# Tuning a minibinder against a lipase domain-containing protein

The target is a lipase domain-containing protein from Obtectomera, possibly just one domain of it.

Target sequence: MKYILTYLGRSDCNVIVLDWRRLAISDYATAVRGVPAVGRGLGQFINFLIQTSGANINNFHLVGFSLGAHLVGNAGRELQGRAARVTGLDPAGPLWNYNSNRLRPSDGVYVEAIHTDGGMTGLGIGSAVADADFFPNGGNSQPGCLTSLCDHNRAWELFAATVTRNHLVGNLCNNNLQITLNNCRGSQLHMGNDDLRKFGSGMYRLNTARRYPF

Starting binder: MRVKERSLYDPATGFRITVRLSPRAADLAANRWVVLAYVGDDAGREAADAVLRELYGDDAEIRGPATVVWEPGESPDAVYRRFYAALLSDDD

The predicted pose of the binder on its target:
């Protein structure tokens, strides 16, 4: 798992991994209903760490993949939106489009999403949900992928590749049509990376190669 | 090398948190905290666990993440305090 290794190689970084195993969950809809409560529990644990250890909320970066994107959104709102950065990696789409518990801009100081499998039949939410929403290769299909699962998983591969490289740069789009037509020509914003003090807003498109580091 | 790592597990919900402190982090207030969350199938989680063990298994003298188990009826504050005390302990 390249993204985990990238973070774990940093000597100045404490790591929290939340693994919500679906032992008691038999289907996707049940998992969706449980995400807000698990997210709030994670937020409560982080609040405990801050109060007990002196950890600084301004040094927290929350990263979630798929359902985990909405989970860290709920953790972020439990933290009163004060976490420095919240990143959604291809936030889950089915049952989330009109769900008030989905990842949203108020969930952190800077909230971003990377959309990689957002088509009609994709696993990711296809619409903007964050402060900054990135649509690599248009946000629906990814170069070198033959399946929706490959497209979906590309989100964390892309993120991990940027952590130390900071090499993937998006252009601001005026609308969804510019995203589709690859015609975004606005101001630039780096996708991903490990900066705690990022800022930016809007929809961004970029194009990547088909193989690591993309 | 002493790498402080502990897991907190709630069997009722399947909620598991693993915390690893940087061995160079003397000041928890100054250090970066990265939170990685996934709700996934077992294959993705097992791959992540295998990578973590490969990276830290030999160098950390980790006896496997010692796990604090959430007891039935235990309040969040009570279990978090037990967990934090265990996390900061010198692995006995």
């Amino acid at each position: 798992m390249k993204y985990i290794l990238t973070y774990l190689g940093r000597s100045d970084c404490n790591v929290i991994v939340l693994d919500w195993r679906r032992l008691a969950i038999s289907d996707y809809a049940t998992a969706v209903r449980g995400v807000p409560a698990v997210g709030r529990g994670l937020g409560q644990f982080i609040n405990f760490l801050i109060q007990t250890s002196g950890a600084n909320i301004n040094n927290f970066h929350l990263v979630g993949f798929s359902l985990g994107a909405h989970l860290v959104g709920n953790a972020g709102r439990e933290l009163q939106g004060r976490a420095a950065r919240v990143t959604g990696l291809d936030p889950a789409g089915p049952l989330w489009n009109y769900n008030s518990n989905r990842l949203r801009p108020s969930d952190g100081v800077y909230v971003e999403a990377i959309h990689t499998d957002g088509g009609m039949t994709g696993l990711g939410i296809g619409s903007a949900v964050a402060d900054a929403d990135f649509f690599p290769n248009g946000g629906n299909s990814q170069p070198g992928c033959l399946t929706s699962l490959c497209d979906h998983n590309r989100a964390w591969e892309l993120f991990a590749a940027t952590v130390t490289r900071n090499h993937l740069v998006g252009n601001l789009c005026n609308n969804n049509l510019q995203i589709t037509l690859n015609n975004c020509r606005g101001s630039q914003l780096h996708m991903g990376n490990d900066d705690l003090r990022k800022f930016g807003s809007g929809m961004y498109r970029l194009n990547t190669a088909r193989r690591y580091p993309f | 090398m002493r790498v402080k790592e502990r897991s907190l597990y709630d069997p009722a919900t399947g909620f598991r948190i693993t915390v690893r402190l940087s061995p160079r982090a003397a000041d928890l207030a100054a250090n970066r905290w990265v939170v990685l969350a996934y709700v996934g199938d077992d294959a993705g989680r097992e791959a992540a666990d295998a990578v973590l063990r490969e990276l830290y298994g030999d160098d950390a003298e980790i006896r496997g993440p010692a796990t604090v188990v959430w007891e039935p009826g235990e309040s969040p504050d009570a279990v978090y305090r037990r967990f934090y005390a265990a996390l900061l302990s010198d692995d006995d």

All structures and outcomes here are computed predictions about the interface, not measurements.

## The binder's third strand and its surroundings

Binder L28 rests on target S53, while binder L36 pairs its backbone with target I16 and L18 and touches V63. What does L28→K/L36→V do?

Result: Predicted binding is essentially unchanged, so the start remains the working design. K28 trades the packing for a backbone hydrogen bond to target N14. V36 loses target V63 but keeps the pairing, which may matter more.

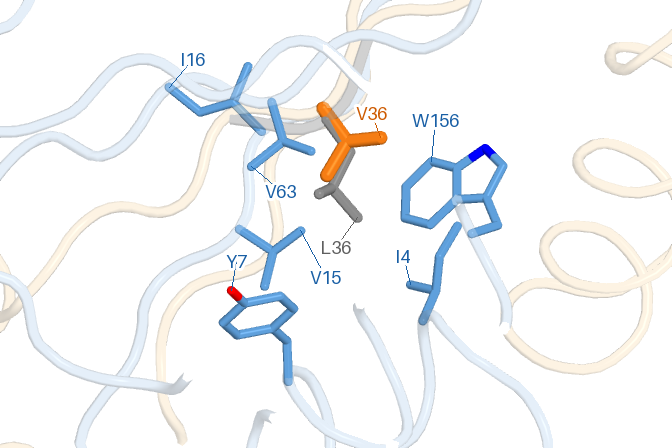
Binder L36→V near target I16 and V63, with the old side chain gray, the new one orange and target residues blue. These views use one predicted model apiece and draw its polar contacts as dashes; a bond that most other predictions lack is treated as absent in the text.

Binder L28 contacts target S53, and binder Y56, in the first helix, has no steady partner. How does L28→F/Y56→L fare?

Result: Predicted affinity stays about level, and the variant is set aside. F28 still meets target S53, and L56 reaches target V15, apparently adding little.

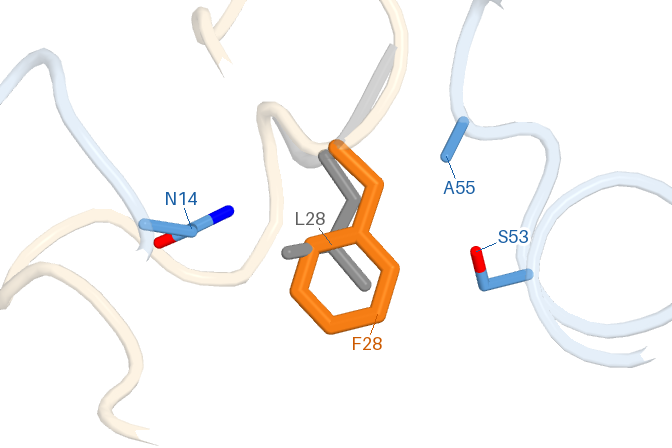
Binder L28→F beside target N14, S53 and A55.

Binder A37 touches target L18 and pairs with V63 and F65, while binder G40 grazes target W20. What follows from A37→G/G40→E?

Result: The pair is computed to be neutral and is not kept. G37 retains only its bond to target V63, while E40 gains a backbone bond to target W20 and contact with R21. Gains may offset losses.

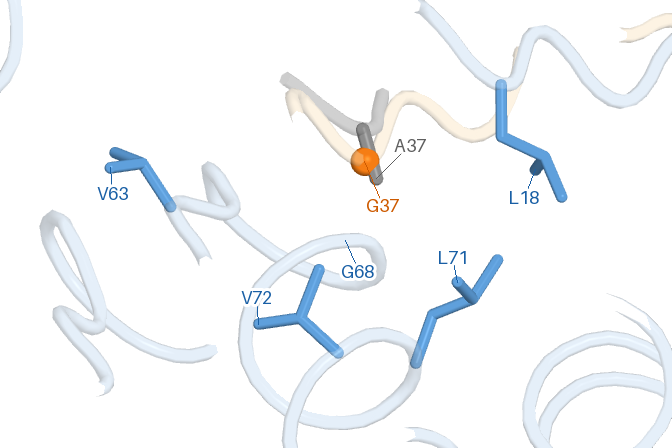
Binder A37→G with target L18, V63 and L71.

Binder R16 pairs with target D19, and binder S22 hydrogen-bonds to target S11 and N14. Binder L36 lies against target V63. What happens with R16→M/S22→Y/L36→E?

Result: Predicted affinity decreases, and the working design stands. The binder shifts: M16 pairs with target R21, Y22 meets target L8, V15 and V17, and E36 loses target V63. A charge in hydrophobic surroundings may be costly, but no replacement is tested alone.

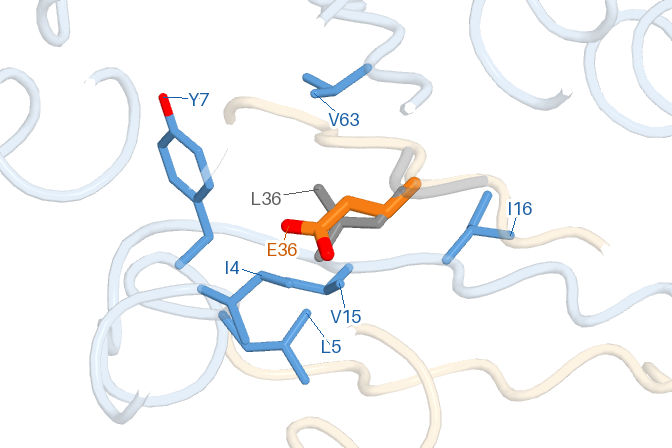
Binder L36→E among target V15, I16 and V63.

Binder V19 touches target F45, and binder D42 has no steady contact. Binder W33 sits among target N14, I16, L49, A55 and F60, pairing with N59 and H61. What does V19→N/W33→G/D42→F bring?

Result: This variant is far less likely to bind, by the model, and is dropped. No reliable arrangement emerges, so contacts cannot identify the cause. Lost hydrophobic packing and a more flexible strand are possibilities.

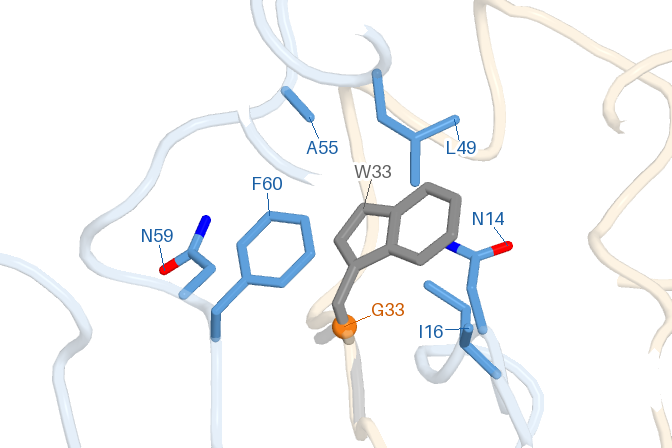
Binder W33→G with target I16, L49 and F60.

## The helices and loops around the paired strands

Binder F15, on the second strand, contacts target L18 and V38. Binder Y80, on the second helix, meets target F45 and F48. How does F15→S/Y80→I compare?

Result: Predicted binding is reduced, and neither replacement stays. S15 touches target W20 instead. I80 keeps its partners, but binder Y84 loses target T52 and S53. Poorer packing at either site could be responsible.

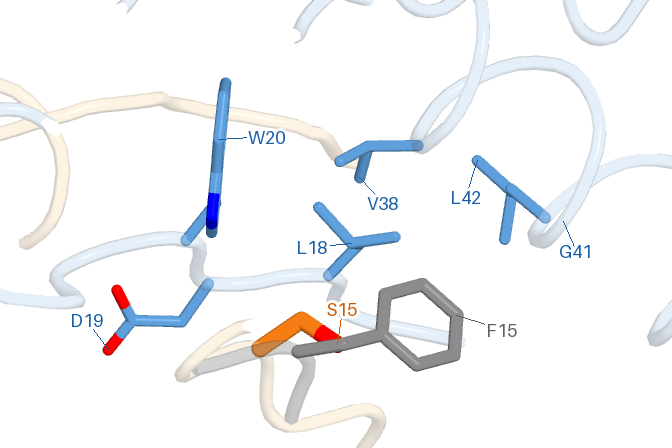
Binder F15→S near target L18, W20 and V38.

Binder A30 brushes target N59. Binder R45, in the first helix, forms a salt bridge with target D19 but lies near the positive R21. What comes of A30→L/R45→H?

Result: Predicted affinity hardly moves, leaving the working design in place. L30 remains peripheral, and H45 rests against target R21. Relief of charge repulsion may balance the lost salt bridge.

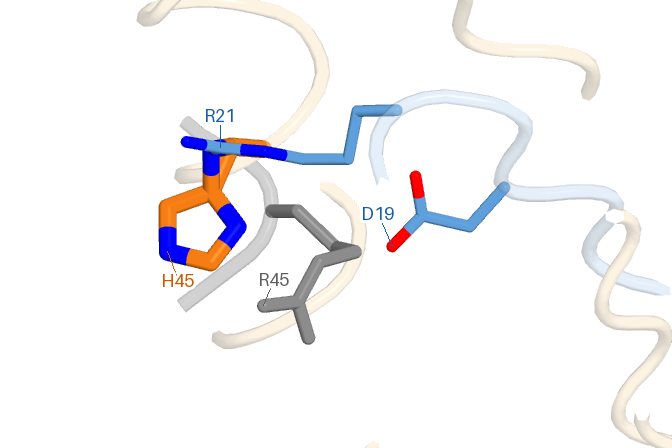
Binder R45→H beside target D19 and R21.

Binder G14 pairs with target R21, binder W33 lies against target I16, L49 and F60, and binder D77 skims target F48. What about G14→A/W33→L/D77→V?

Result: The combination is computed to be strongly unfavorable and is discarded. The binder cannot be placed with confidence, so the loss cannot be traced to any one replacement.

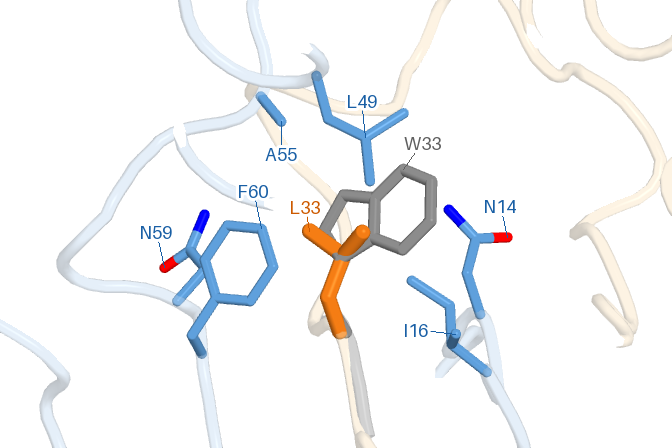
Binder W33→L with target I16, L49 and F60.

## Side chains along the second and third strands

Binder R20 pairs its backbone with target V15, while binder loop residue N31 lightly touches target D12, N14 and N59. What does R20→Y/N31→A do?

Result: Predicted affinity increases, and this becomes the working design. Y20 keeps the pairing and lies across target V15 and V17, while A31 makes a backbone hydrogen bond to target N59. An aromatic ring plausibly suits those valines, though either replacement may contribute.

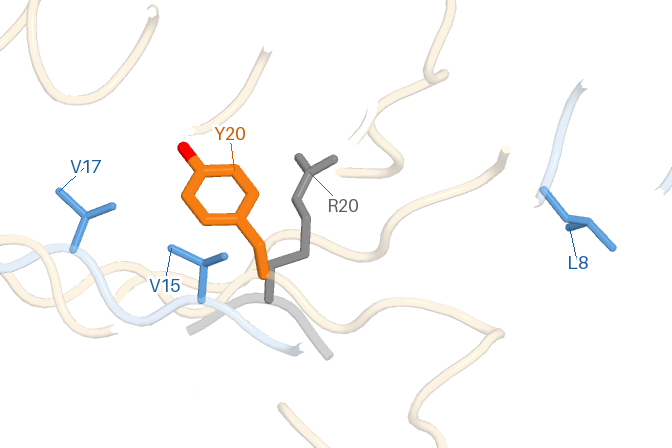
Binder R20→Y near target L8, V15 and V17.

Binder A29 hovers by target G54 and its neighbours. Binder A37 touches target L18 and pairs with V63 and F65. How does A29→L/A37→Y fare?

Result: Predicted binding is reduced, so both alanines stay. L29 meets target G54, and Y37 adds target G68 and L71 but loses the F65 bond. Binder A25 and A31 also lose hydrogen bonds, suggesting that the added bulk disturbs backbone alignment.

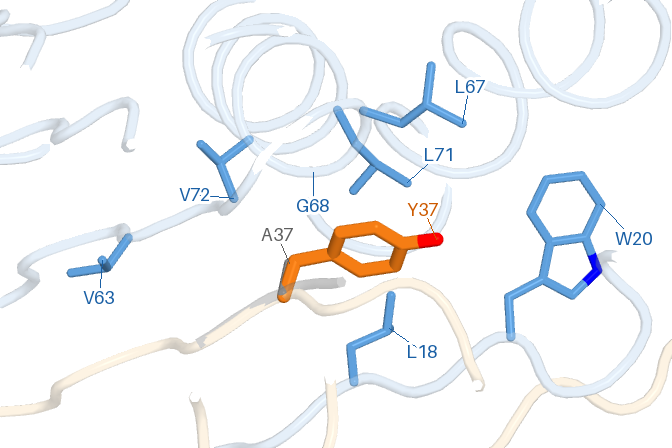
Binder A37→Y among target L18, G68 and L71.

Binder F15 rests on target L18 and V38, while binder R45 now lacks a steady partner. What is the effect of F15→V/R45→T?

Result: The variant is about as likely to bind, by the model, and is not adopted. V15 keeps target V38 and T45 hydrogen-bonds to target R21, but binder Y38 loses backbone pairing. A smaller hydrophobic residue seems tolerable at position 15.

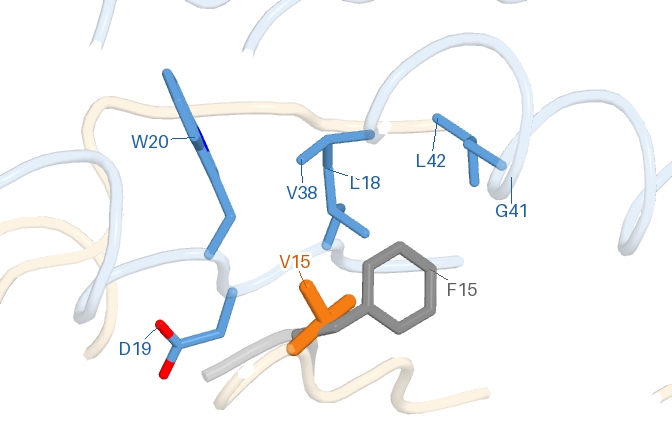
Binder F15→V near target L18 and V38.

Binder W33 still nestles among target N14, I16, L49, A55 and F60, while binder loop residue G57 has no stable contact. What happens with W33→S/G57→E?

Result: Predicted binding is roughly unchanged, and the working design stays. S33 preserves the pairing with target N59 and H61 and touches F60, while E57 grazes the region around target R10. The large ring appears dispensable here, so its removal alone may not explain the glycine and leucine variants.

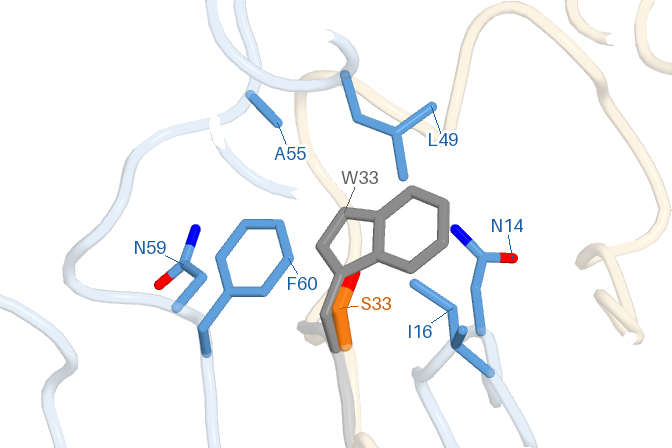
Binder W33→S with target I16, N59 and F60.

## The first helix and the strand ends

In the binder's first helix, A47 touches target W156, and L55 only brushes target R10, S11, C13, V15 and V163. What does A47→M/L55→Y bring?

Result: Predicted binding is improved, and both replacements enter the working design. M47 reaches target F65 as well as W156, and Y55 settles against target C13, V163 and D194. Fuller packing along the helix is a likely reason.

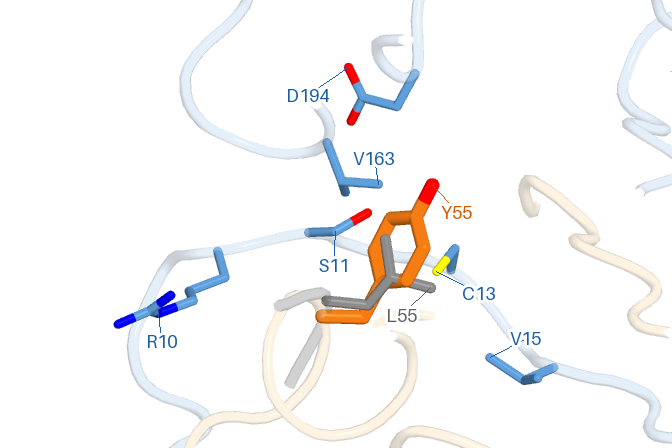
Binder L55→Y beside target C13, V163 and D194.

Binder F15 contacts target L18, V38 and G41, and binder Y55 contacts target C13, V163 and D194. Binder loop residue R32 touches target C13 and L196, pairs with N14 and forms a salt bridge with D194. How does F15→I/R32→H/Y55→L compare?

Result: Predicted affinity increases, making this the working design. I15 meets target L18, W20 and V38. H32 gives up the salt bridge but hydrogen-bonds to target R10, and L55 now forms backbone bonds with target R10 and S11. Histidine may suit the positive R10 better than arginine does, though the credit cannot be divided. Tyrosine at 55 appears unnecessary.

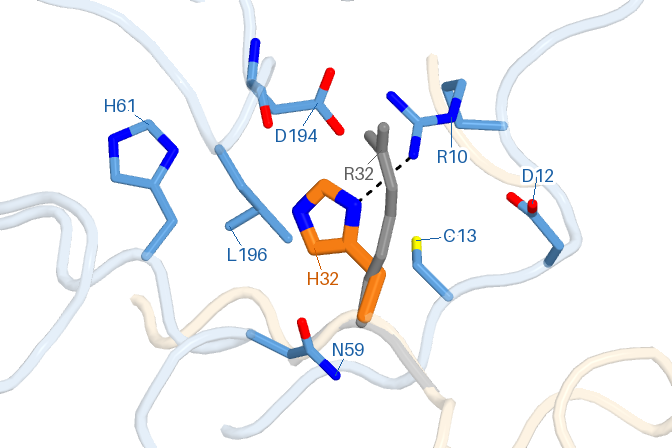
Binder R32→H among target R10, C13, D194 and L196.

Binder R16 pairs with target D19, and binder V39, on the third strand, contacts target W20 and L67. What follows from R16→Q/V39→F?

Result: The change is computed to be about neutral and is not carried forward. The old contacts persist, Q16 adds a hydrogen bond to target R21, and F39 reaches target A31. The contacts do not explain why these additions bring no gain.

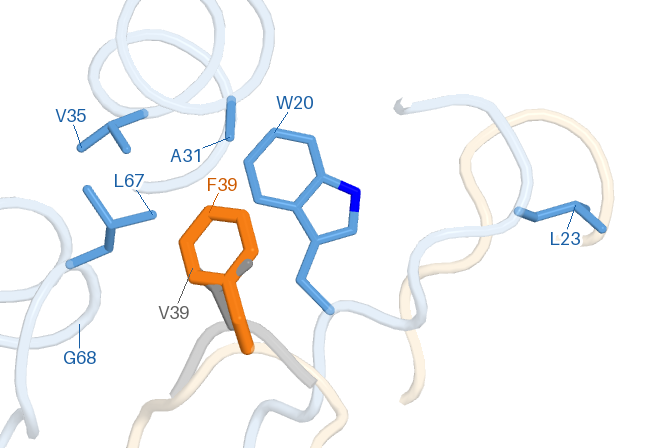
Binder V39→F near target W20, A31 and L67.

## The whole interface

The best design carries F15→I/R20→Y/N31→A/R32→H/A47→M, and its predicted binding is greatly improved over the start.

Final binder: MRVKERSLYDPATGIRITVYLSPRAADLAAAHWVVLAYVGDDAGREMADAVLRELYGDDAEIRGPATVVWEPGESPDAVYRRFYAALLSDDD

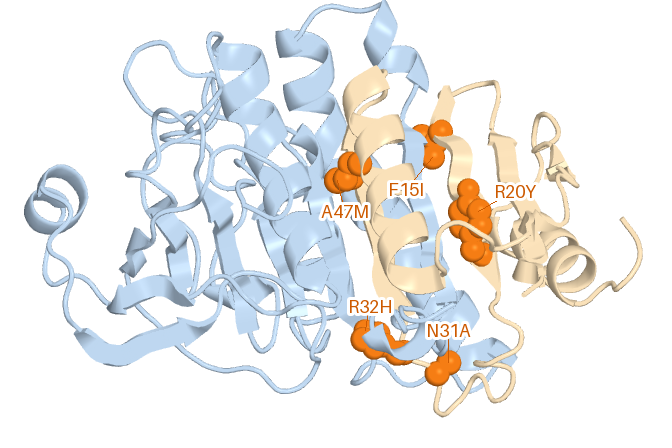
The final complex, with the target pale blue, the binder pale orange and side chains that differ from the start as orange spheres.

The predictions favor a binder whose second and third strands pair by their backbones along target N14 to R21 and N59 to F65. Hydrophobic side chains accompany that pairing: isoleucine at binder position 15 against target L18 and V38, an aromatic ring at 20 over target V15 and V17, and methionine at 47 against target F65 and W156. Binder V19, Y80 and Y84 cover the target helix around F45 and F48. In the binder's loop, the favored combination has a small residue at 31 and a hydrogen-bonding histidine at 32, while position 33 can accept serine with its backbone pairing intact.

The predictions disfavor variants with serine at binder position 15, a negative charge at 36 or bulk at 29 and 37, and most strongly V19→N/W33→G/D42→F and G14→A/W33→L/D77→V. Since every replacement comes with others, these preferences are firmest for the combinations tested.